The starting design is a 66-residue minibinder directed at a clan AA aspartic protease from a Chloroflexota bacterium. All structures and binding changes described here come from a computational model, and none has been measured.

Target sequence: MRNPDGGLEAWVTVPIIDAYGELQLFEAIVDTGFTGWLTLPESDIRRLGLVHAGHRYSITASGNAERFEFYRAWVSWHDQLYWVEVFQSIDQPLLGMELLEGSNVALDAREGGEVIIEEVGSGLAT

Starting binder sequence: RAALRIPPVPEGPYRYYHPLPDFRGRTRYYLIVVERKGEHRYNFAFRRVPAEVALAHGLNRVERLN

Folding the sequences together gives this model.
Amino acid sequence: MRNPDGGLEAWVTVPIIDAYGELQLFEAIVDTGFTGWLTLPESDIRRLGLVHAGHRYSITASGNAERFEFYRAWVSWHDQLYWVEVFQSIDQPLLGMELLEGSNVALDAREGGEVIIEEVGSGLAT
Amino acid sequence: RAALRIPPVPEGPYRYYHPLPDFRGRTRYYLIVVERKGEHRYNFAFRRVPAEVALAHGLNRVERLN
């Protein structure tokens, strides 16, 4: 998959429960520079009916303090439900390190290549 | 952008330790293991690690695993 800037991006499916209890499938870009769970654009947040939970100020990768609105959602991840924070983004949806840690990503790095994400097995040392 | 990107690495697993600030400005440290499995195929594994582990190996230094 490719963004308008020409770089290849790894997109993975993130199942999210909407306000009616229905599982909705979204795609998000694996972003190792984001320490949270998930970001979604406002239109997706509104369509899902996510619960507004407040705002936070955080230091971005650029070092600036920025205000972020956040919401809460049930996300199905590795066959379990997690109550996660969803930050509102003005750009593409991002999947962050809170969900990536403990995961393995198998990537076919070409146009139309498959991306598979799964939980690291029980043999992983801590 | 810090999206998942593939550096040009030879076959065989490599690792690097990556620091990231959290929303409170504290630094979290991650072990990222990258393995090229074929011409276009790569595996990534991600794990949060203690700061002392990451710093002992050097941040963002790509190391070959034995």

The binder's third strand runs along a target strand. Binder Y42, F44 and F46 form backbone hydrogen bonds with target L107, V105 and G102/S103, respectively, and binder H40 extends the pairing to target A109. The binder's F46 ring lies against target T32, M97, L100 and V105. Near the binder's N-terminus, L4 pairs with target V30 and I6 touches target L107. Elsewhere, binder L20 rests on target G33 and T35, binder F23 meets target R56, and binder R28 forms a salt bridge with target E98.

Each variant is compared with the working design, the best sequence up to that point. All replacements are in the binder.

## Variant 1

With F44→V, predicted affinity falls sharply. The original phenylalanine pairs with the backbone of target V105 and rests against target L107, whereas the variant has no reliable bound position. Valine suits strands and can form the same backbone bonds, so the missing ring is the likely cause.

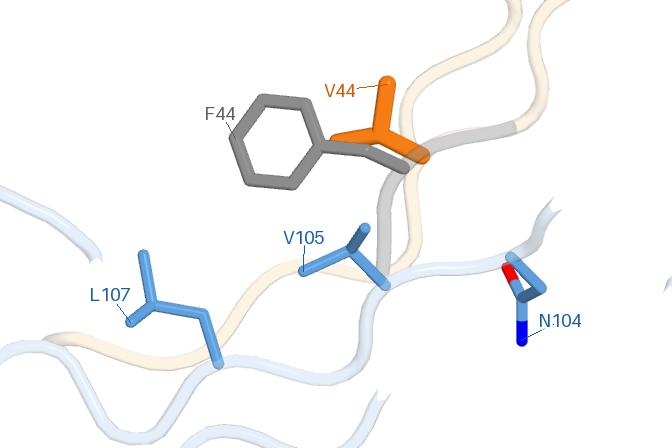
F44→V is overlaid on the earlier pose beside target V105 and L107, with the old side chain gray, the new one orange and target residues blue. Only one of the repeated predictions is pictured each time, with dashes for its possible hydrogen bonds; a bond that most other predictions lack is treated as absent in the text.

## Variant 2

I6→Y leaves predicted affinity essentially unchanged, and the starting design stays. Tyrosine gives up the isoleucine's contact with target L107, and binder R1 leaves target L94. Binder F23 gains target F87, while binder R24 approaches the like-charged target R56. The contact at position 6 appears dispensable, or is offset elsewhere.

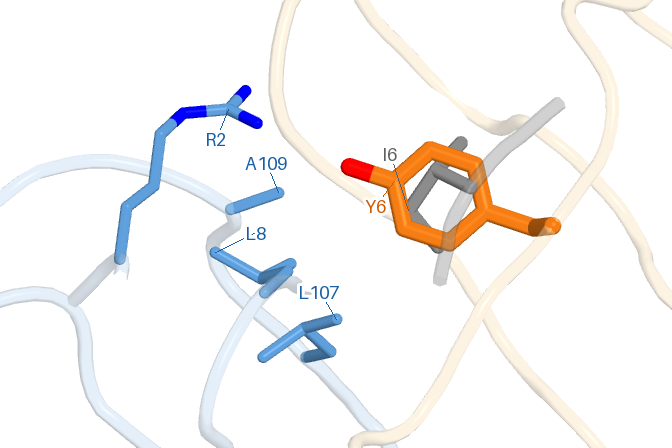
I6→Y is shown with target L8, L107 and A109.

## Variant 3

H18→R/P21→L is predicted to strengthen binding and becomes the working design. Histidine only grazes target T32, but the longer arginine hydrogen-bonds to it. Position 21 remains marginal to target T35, although neighboring binder D22 now rests on that residue. Binder R1 and I6 gain contacts with target Q92 and A109, while binder N43 leaves target A106. The arginine bond is a plausible contributor, but neither replacement is tested alone.

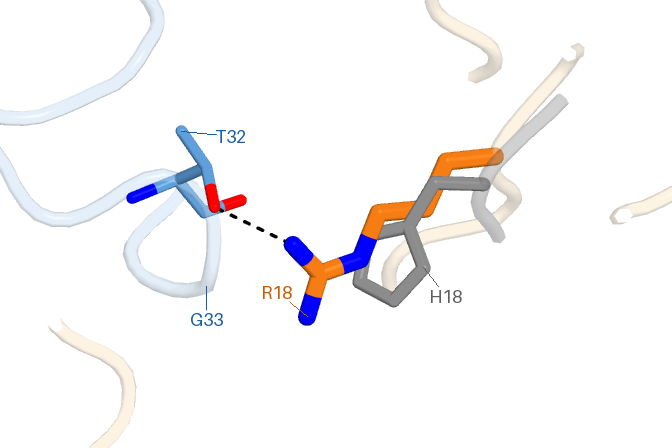
H18→R is shown with target T32 and G33.

## Variant 4

A2→F/H40→E/R41→F is expected to be a much weaker binder, and no dependable complex emerges. Binder H40 ordinarily pairs with target A109 and lies against target R110, while the other two positions make only glancing contacts. A bulky ring at position 2 may crowd target V30 through G33, but the three effects cannot be separated.

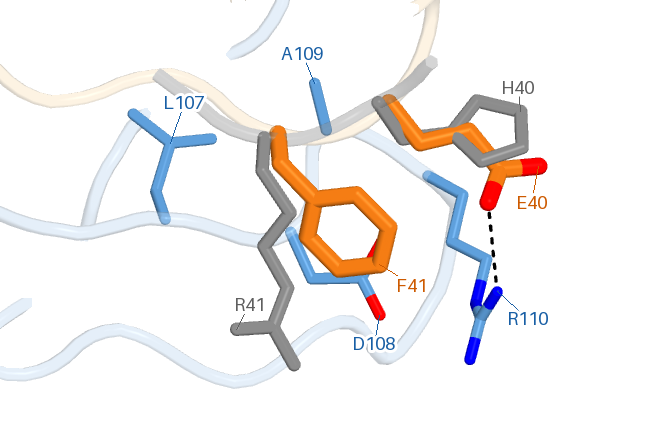
H40→E and R41→F are shown with target L107 through R110.

## Variant 5

For L21→F/V33→M/R41→G, predicted affinity falls. Binder F21 gains a hydrogen bond to target T35 involving the backbone, but position 33 loses its contact with target L124. The contacts gained by binder R1, I6 and D22 in variant 3 also disappear. Position 41 stays peripheral, although a flexible glycine there may loosen the pairing strand.

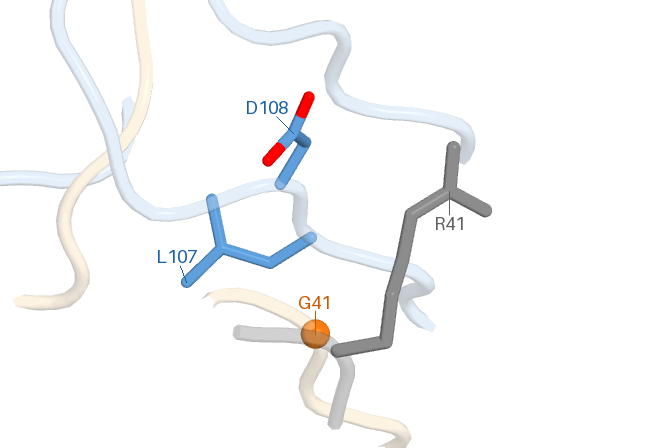
R41→G is shown with target L107 and D108.

## Variant 6

F44→M/R48→K is predicted to weaken binding greatly, and the binder's placement becomes uncertain. In the working design, binder R48 forms a salt bridge with target E98 and lies against target E101. Lysine preserves the charge, so suspicion falls on methionine, which is hydrophobic but offers target L107 no flat ring.

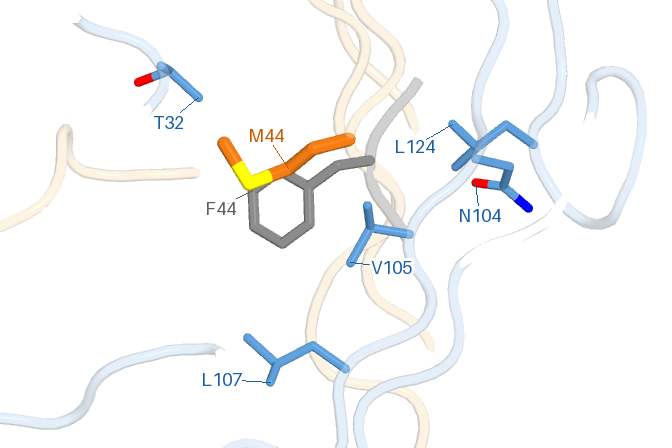
F44→M is overlaid on the earlier pose beside target V105 and L107.

## Variant 7

Y42→L lowers predicted affinity. The backbone bond to target L107 survives, but side-chain packing shifts from target A109 to L107. Binder R18 adds packing against target T32, and binder R1 loses its bond to target Q92. Tyrosine's longer reach probably covers this end of the target strand better.

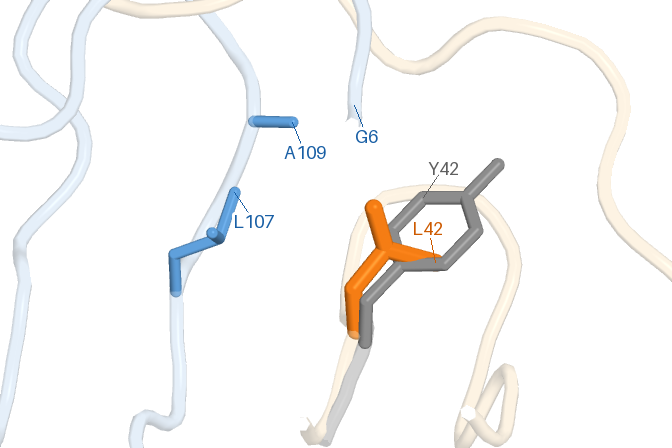
Y42→L is shown with target L107 and A109.

## Variant 8

With A2→K/I6→E/F46→N, predicted affinity drops steeply and no credible binding mode remains. The replacements put a charge at marginal position 2, another where binder I6 meets target L107 and A109, and a small amide in place of the F46 ring. Asparagine seems a poor match for target M97, L100 and V105, though its effect is not isolated.

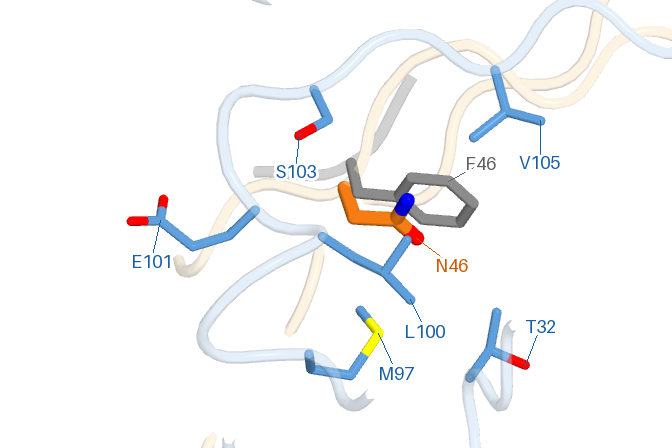
F46→N is overlaid on the earlier pose among target T32, M97, L100 and V105.

## Variant 9

L4→Y/F44→M is expected to bind far more weakly, and the model cannot place it with confidence. Binder L4 normally fits against target A10 and V30, where tyrosine may be too large. Methionine at position 44 also accompanies the loss in variant 6, so it could account for this result alone.

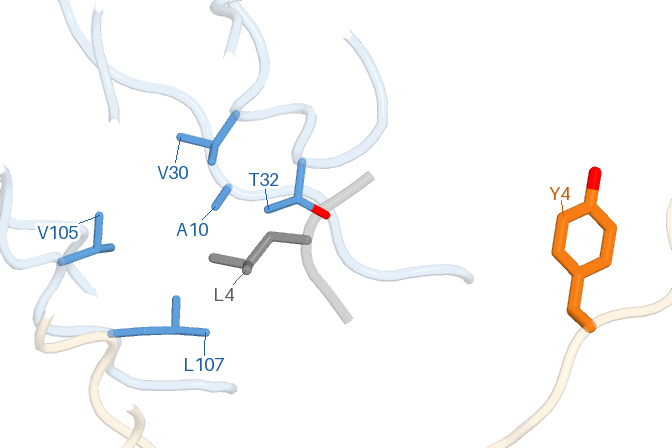
L4→Y is overlaid on the earlier pose beside target A10, V30 and L107.

## Variant 10

F44→W/L65→E produces a large fall in predicted affinity, leaving no well-defined complex. Binder L65 has no consistent target contact, although replacing it could affect the fold. Tryptophan may be too bulky beside target V105 and L107, which would mean that aromatic character alone is insufficient.

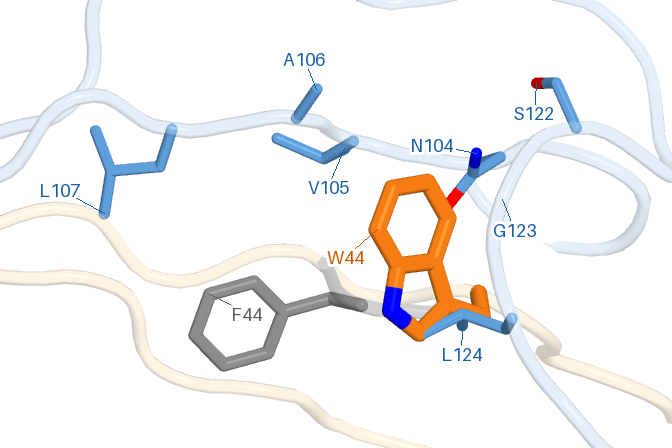
F44→W is overlaid on the earlier pose beside target N104 through L107.

## Variant 11

L4→P/L20→I is predicted to weaken binding severely, with the bound arrangement unresolved. Proline lacks an amide hydrogen and may disrupt binder L4's backbone pairing with target V30. Isoleucine branches closer to the backbone than leucine and may sit differently on target G33 and T35. Either could be responsible.

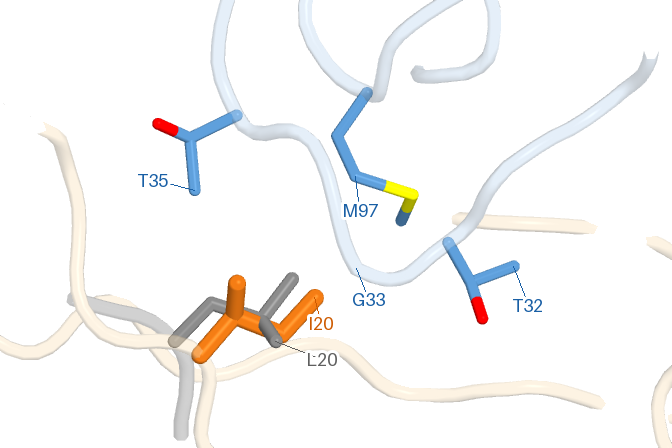
L20→I is shown with target T32, G33, T35 and M97.

## Variant 12

For P13→R/F23→P/R24→D, predicted affinity falls a long way and the pose becomes unreliable. Binder P13 makes no lasting contact, F23 lies on target F87, and R24 forms a salt bridge with target E85. Aspartate would relieve repulsion from target R56 but oppose E85, while proline may distort the loop.

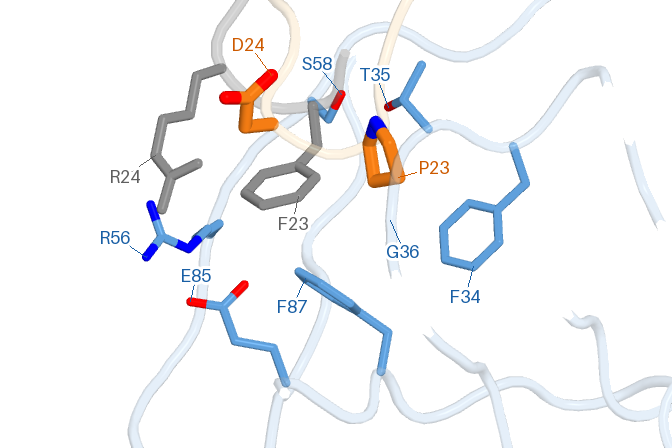
F23→P and R24→D are overlaid on the earlier pose beside target R56, E85 and F87.

## Variant 13

F23→R is expected to be a far weaker binder, and it has no trustworthy docked position. This single replacement exchanges a ring resting on target F87 for a positive charge near target R56. Lost hydrophobic packing and charge repulsion are both reasonable explanations.

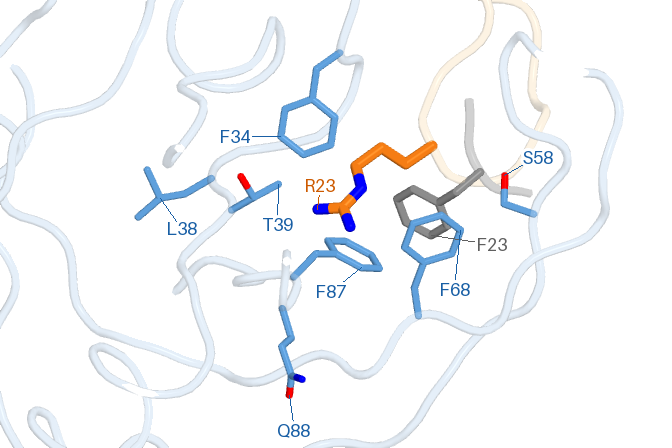
F23→R is overlaid on the earlier pose beside target F34, S58 and F87.

## Variant 14

I6→A/L21→V/F23→Y greatly reduces predicted affinity, and no convincing interface forms. Alanine shortens the side chain touching target L107 and A109, valine alters a marginal contact with target T35, and tyrosine adds a hydroxyl near target F87. These modest changes do not readily explain so large a loss.

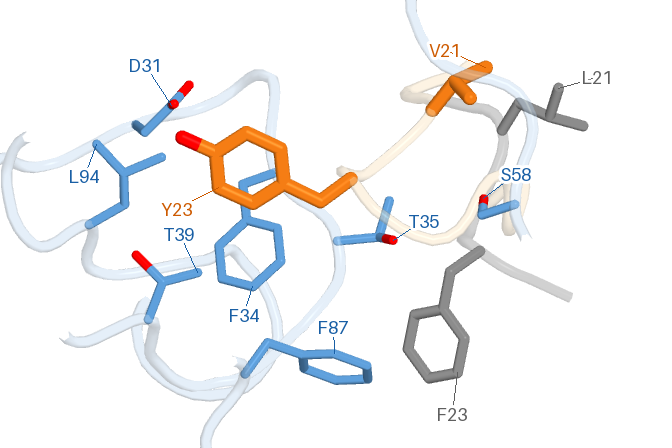
F23→Y and L21→V are overlaid on the earlier pose beside target T35 and F87.

## Variant 15

With F23→E/F44→Q/F46→H, predicted binding is much weaker and the binder's position is undetermined. Phenylalanines that contact target F87, L107 and the patch around M97 all become more polar. The result fits a need for hydrophobic packing, without showing which site matters most.

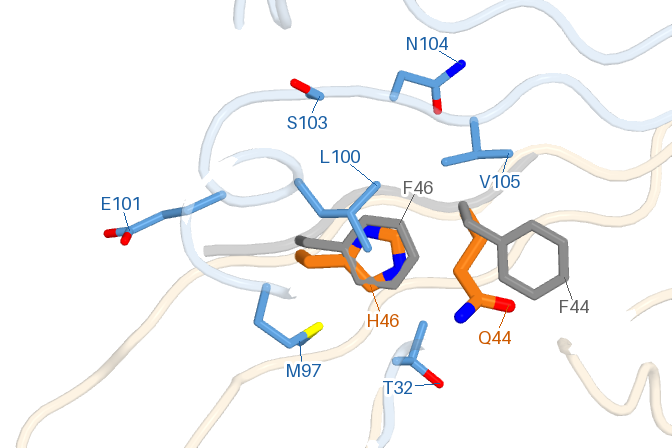
F46→H and F44→Q are shown with target M97, L100, N104 and V105.

## Variant 16

A45→T raises predicted affinity and is carried into the working design. Alanine only brushes target S103 and N104, whereas threonine hydrogen-bonds to N104 and touches target V120. Binder N43 and F44 also gain bonds to target N104, although binder R1 and I6 lose target Q92 and A109. Threonine favors strands and supplies a hydroxyl, so it probably reinforces the pairing.

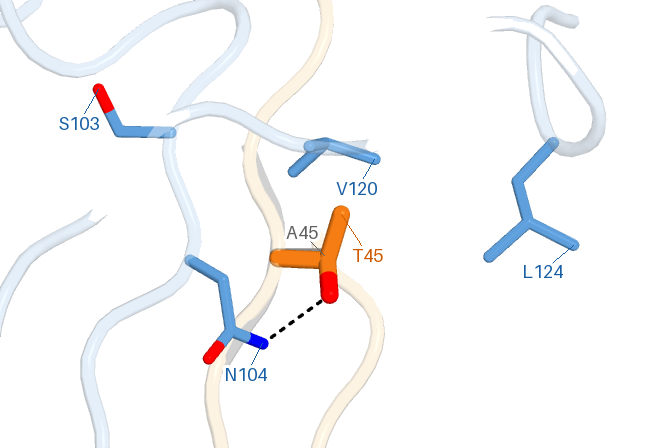
A45→T is shown with target S103, N104 and V120.

## Variant 17

K37→L has no appreciable effect on predicted affinity and is not retained. Neither side chain in this loop touches the target consistently. Binder A2 gains a hydrogen bond to target D31 and binder T45 loses target V120, with no evident net benefit.

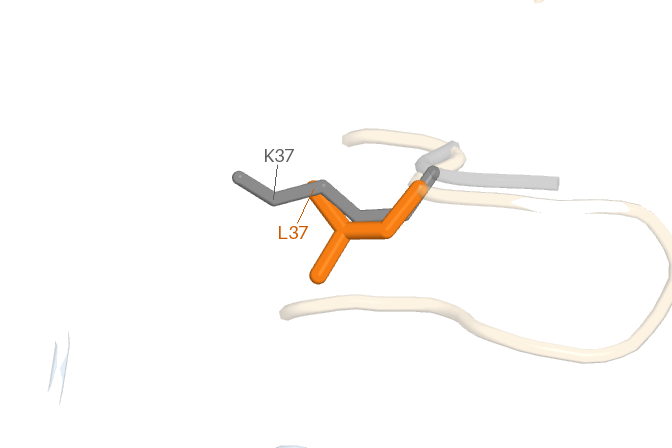
K37→L is shown with no target residue close enough to draw.

## Variant 18

F23→Y/Y30→L is predicted to weaken binding. Position 23 still meets target R56 and F87, and position 30 still meets target M97 and E101. Binder T45 loses target V120, but that also happens without penalty in variant 17. The contacts therefore leave the decline unexplained.

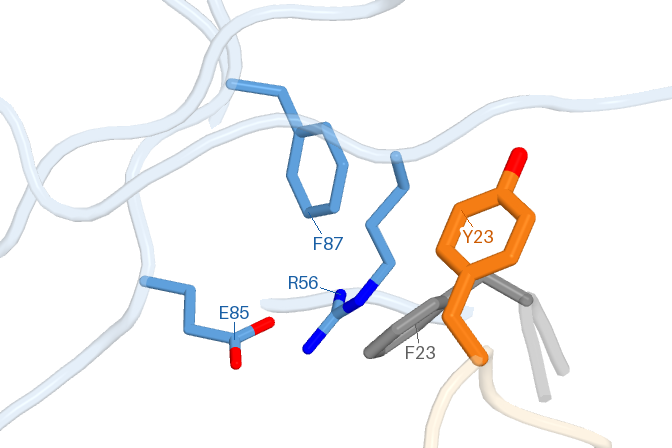
F23→Y is shown with target R56, E85 and F87.

## Variant 19

With A3→P/F23→I/R41→E, predicted affinity rises, and all three replacements are kept. Isoleucine maintains packing on target R56 and F87, so position 23 need not be aromatic in this combination. Binder P3 and E41 barely reach the target, though proline may stiffen the N-terminal segment. Binder L4, R18 and R28 gain contacts with target L107, T32 and E98, respectively, while binder F44 and F46 lose hydrogen bonds to target N104 and S103. No single replacement can be credited.

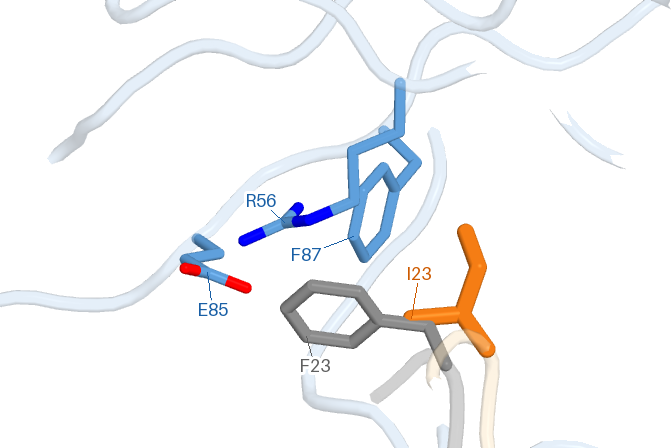
F23→I is shown with target R56, E85 and F87.

## The final design

Variant 19 is the best design overall, carrying A3→P/H18→R/P21→L/F23→I/R41→E/A45→T. It is expected to be a much stronger binder than the starting design, and its interface is modelled with confidence.

Final binder sequence: RAPLRIPPVPEGPYRYYRPLLDIRGRTRYYLIVVERKGEHEYNFTFRRVPAEVALAHGLNRVERLN

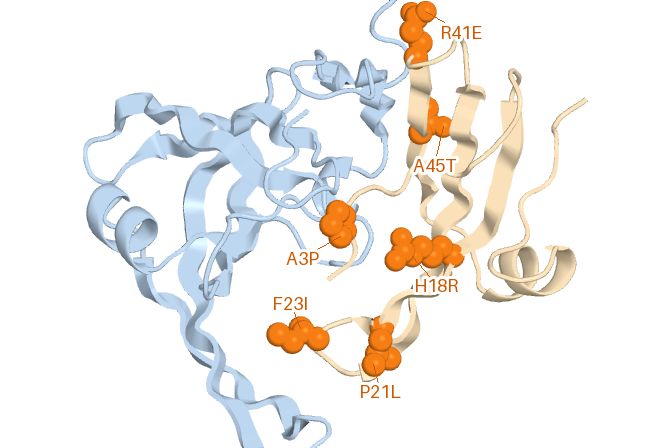
The final complex shows the target in pale blue and the binder in pale orange, with side chains that differ from the start as orange spheres.

## What the target wants

The predictions favor a binder strand, spanning positions 40 to 46, that pairs with target G102 through A109. They favor phenylalanine at binder position 44 against target L107, tyrosine over leucine at 42, and threonine over alanine at 45 beside target N104. Binder F46 covers the hydrophobic patch around target M97, although the evidence for keeping it comes only from combined replacements.

Around this strand, the best model keeps binder L4 on target V30 and binder L20 on target G33 and T35. Binder R18 hydrogen-bonds to target T32, and a nonpolar side chain at binder position 23 meets target F87. Binder R24 and R28 supply positive charges for target E85 and E98.

The predictions most clearly disfavor valine at binder position 44 and arginine at 23. More tentatively, they argue against any other departure from F44, polar residues at 46, proline or tyrosine at 4, and glycine within the pairing strand.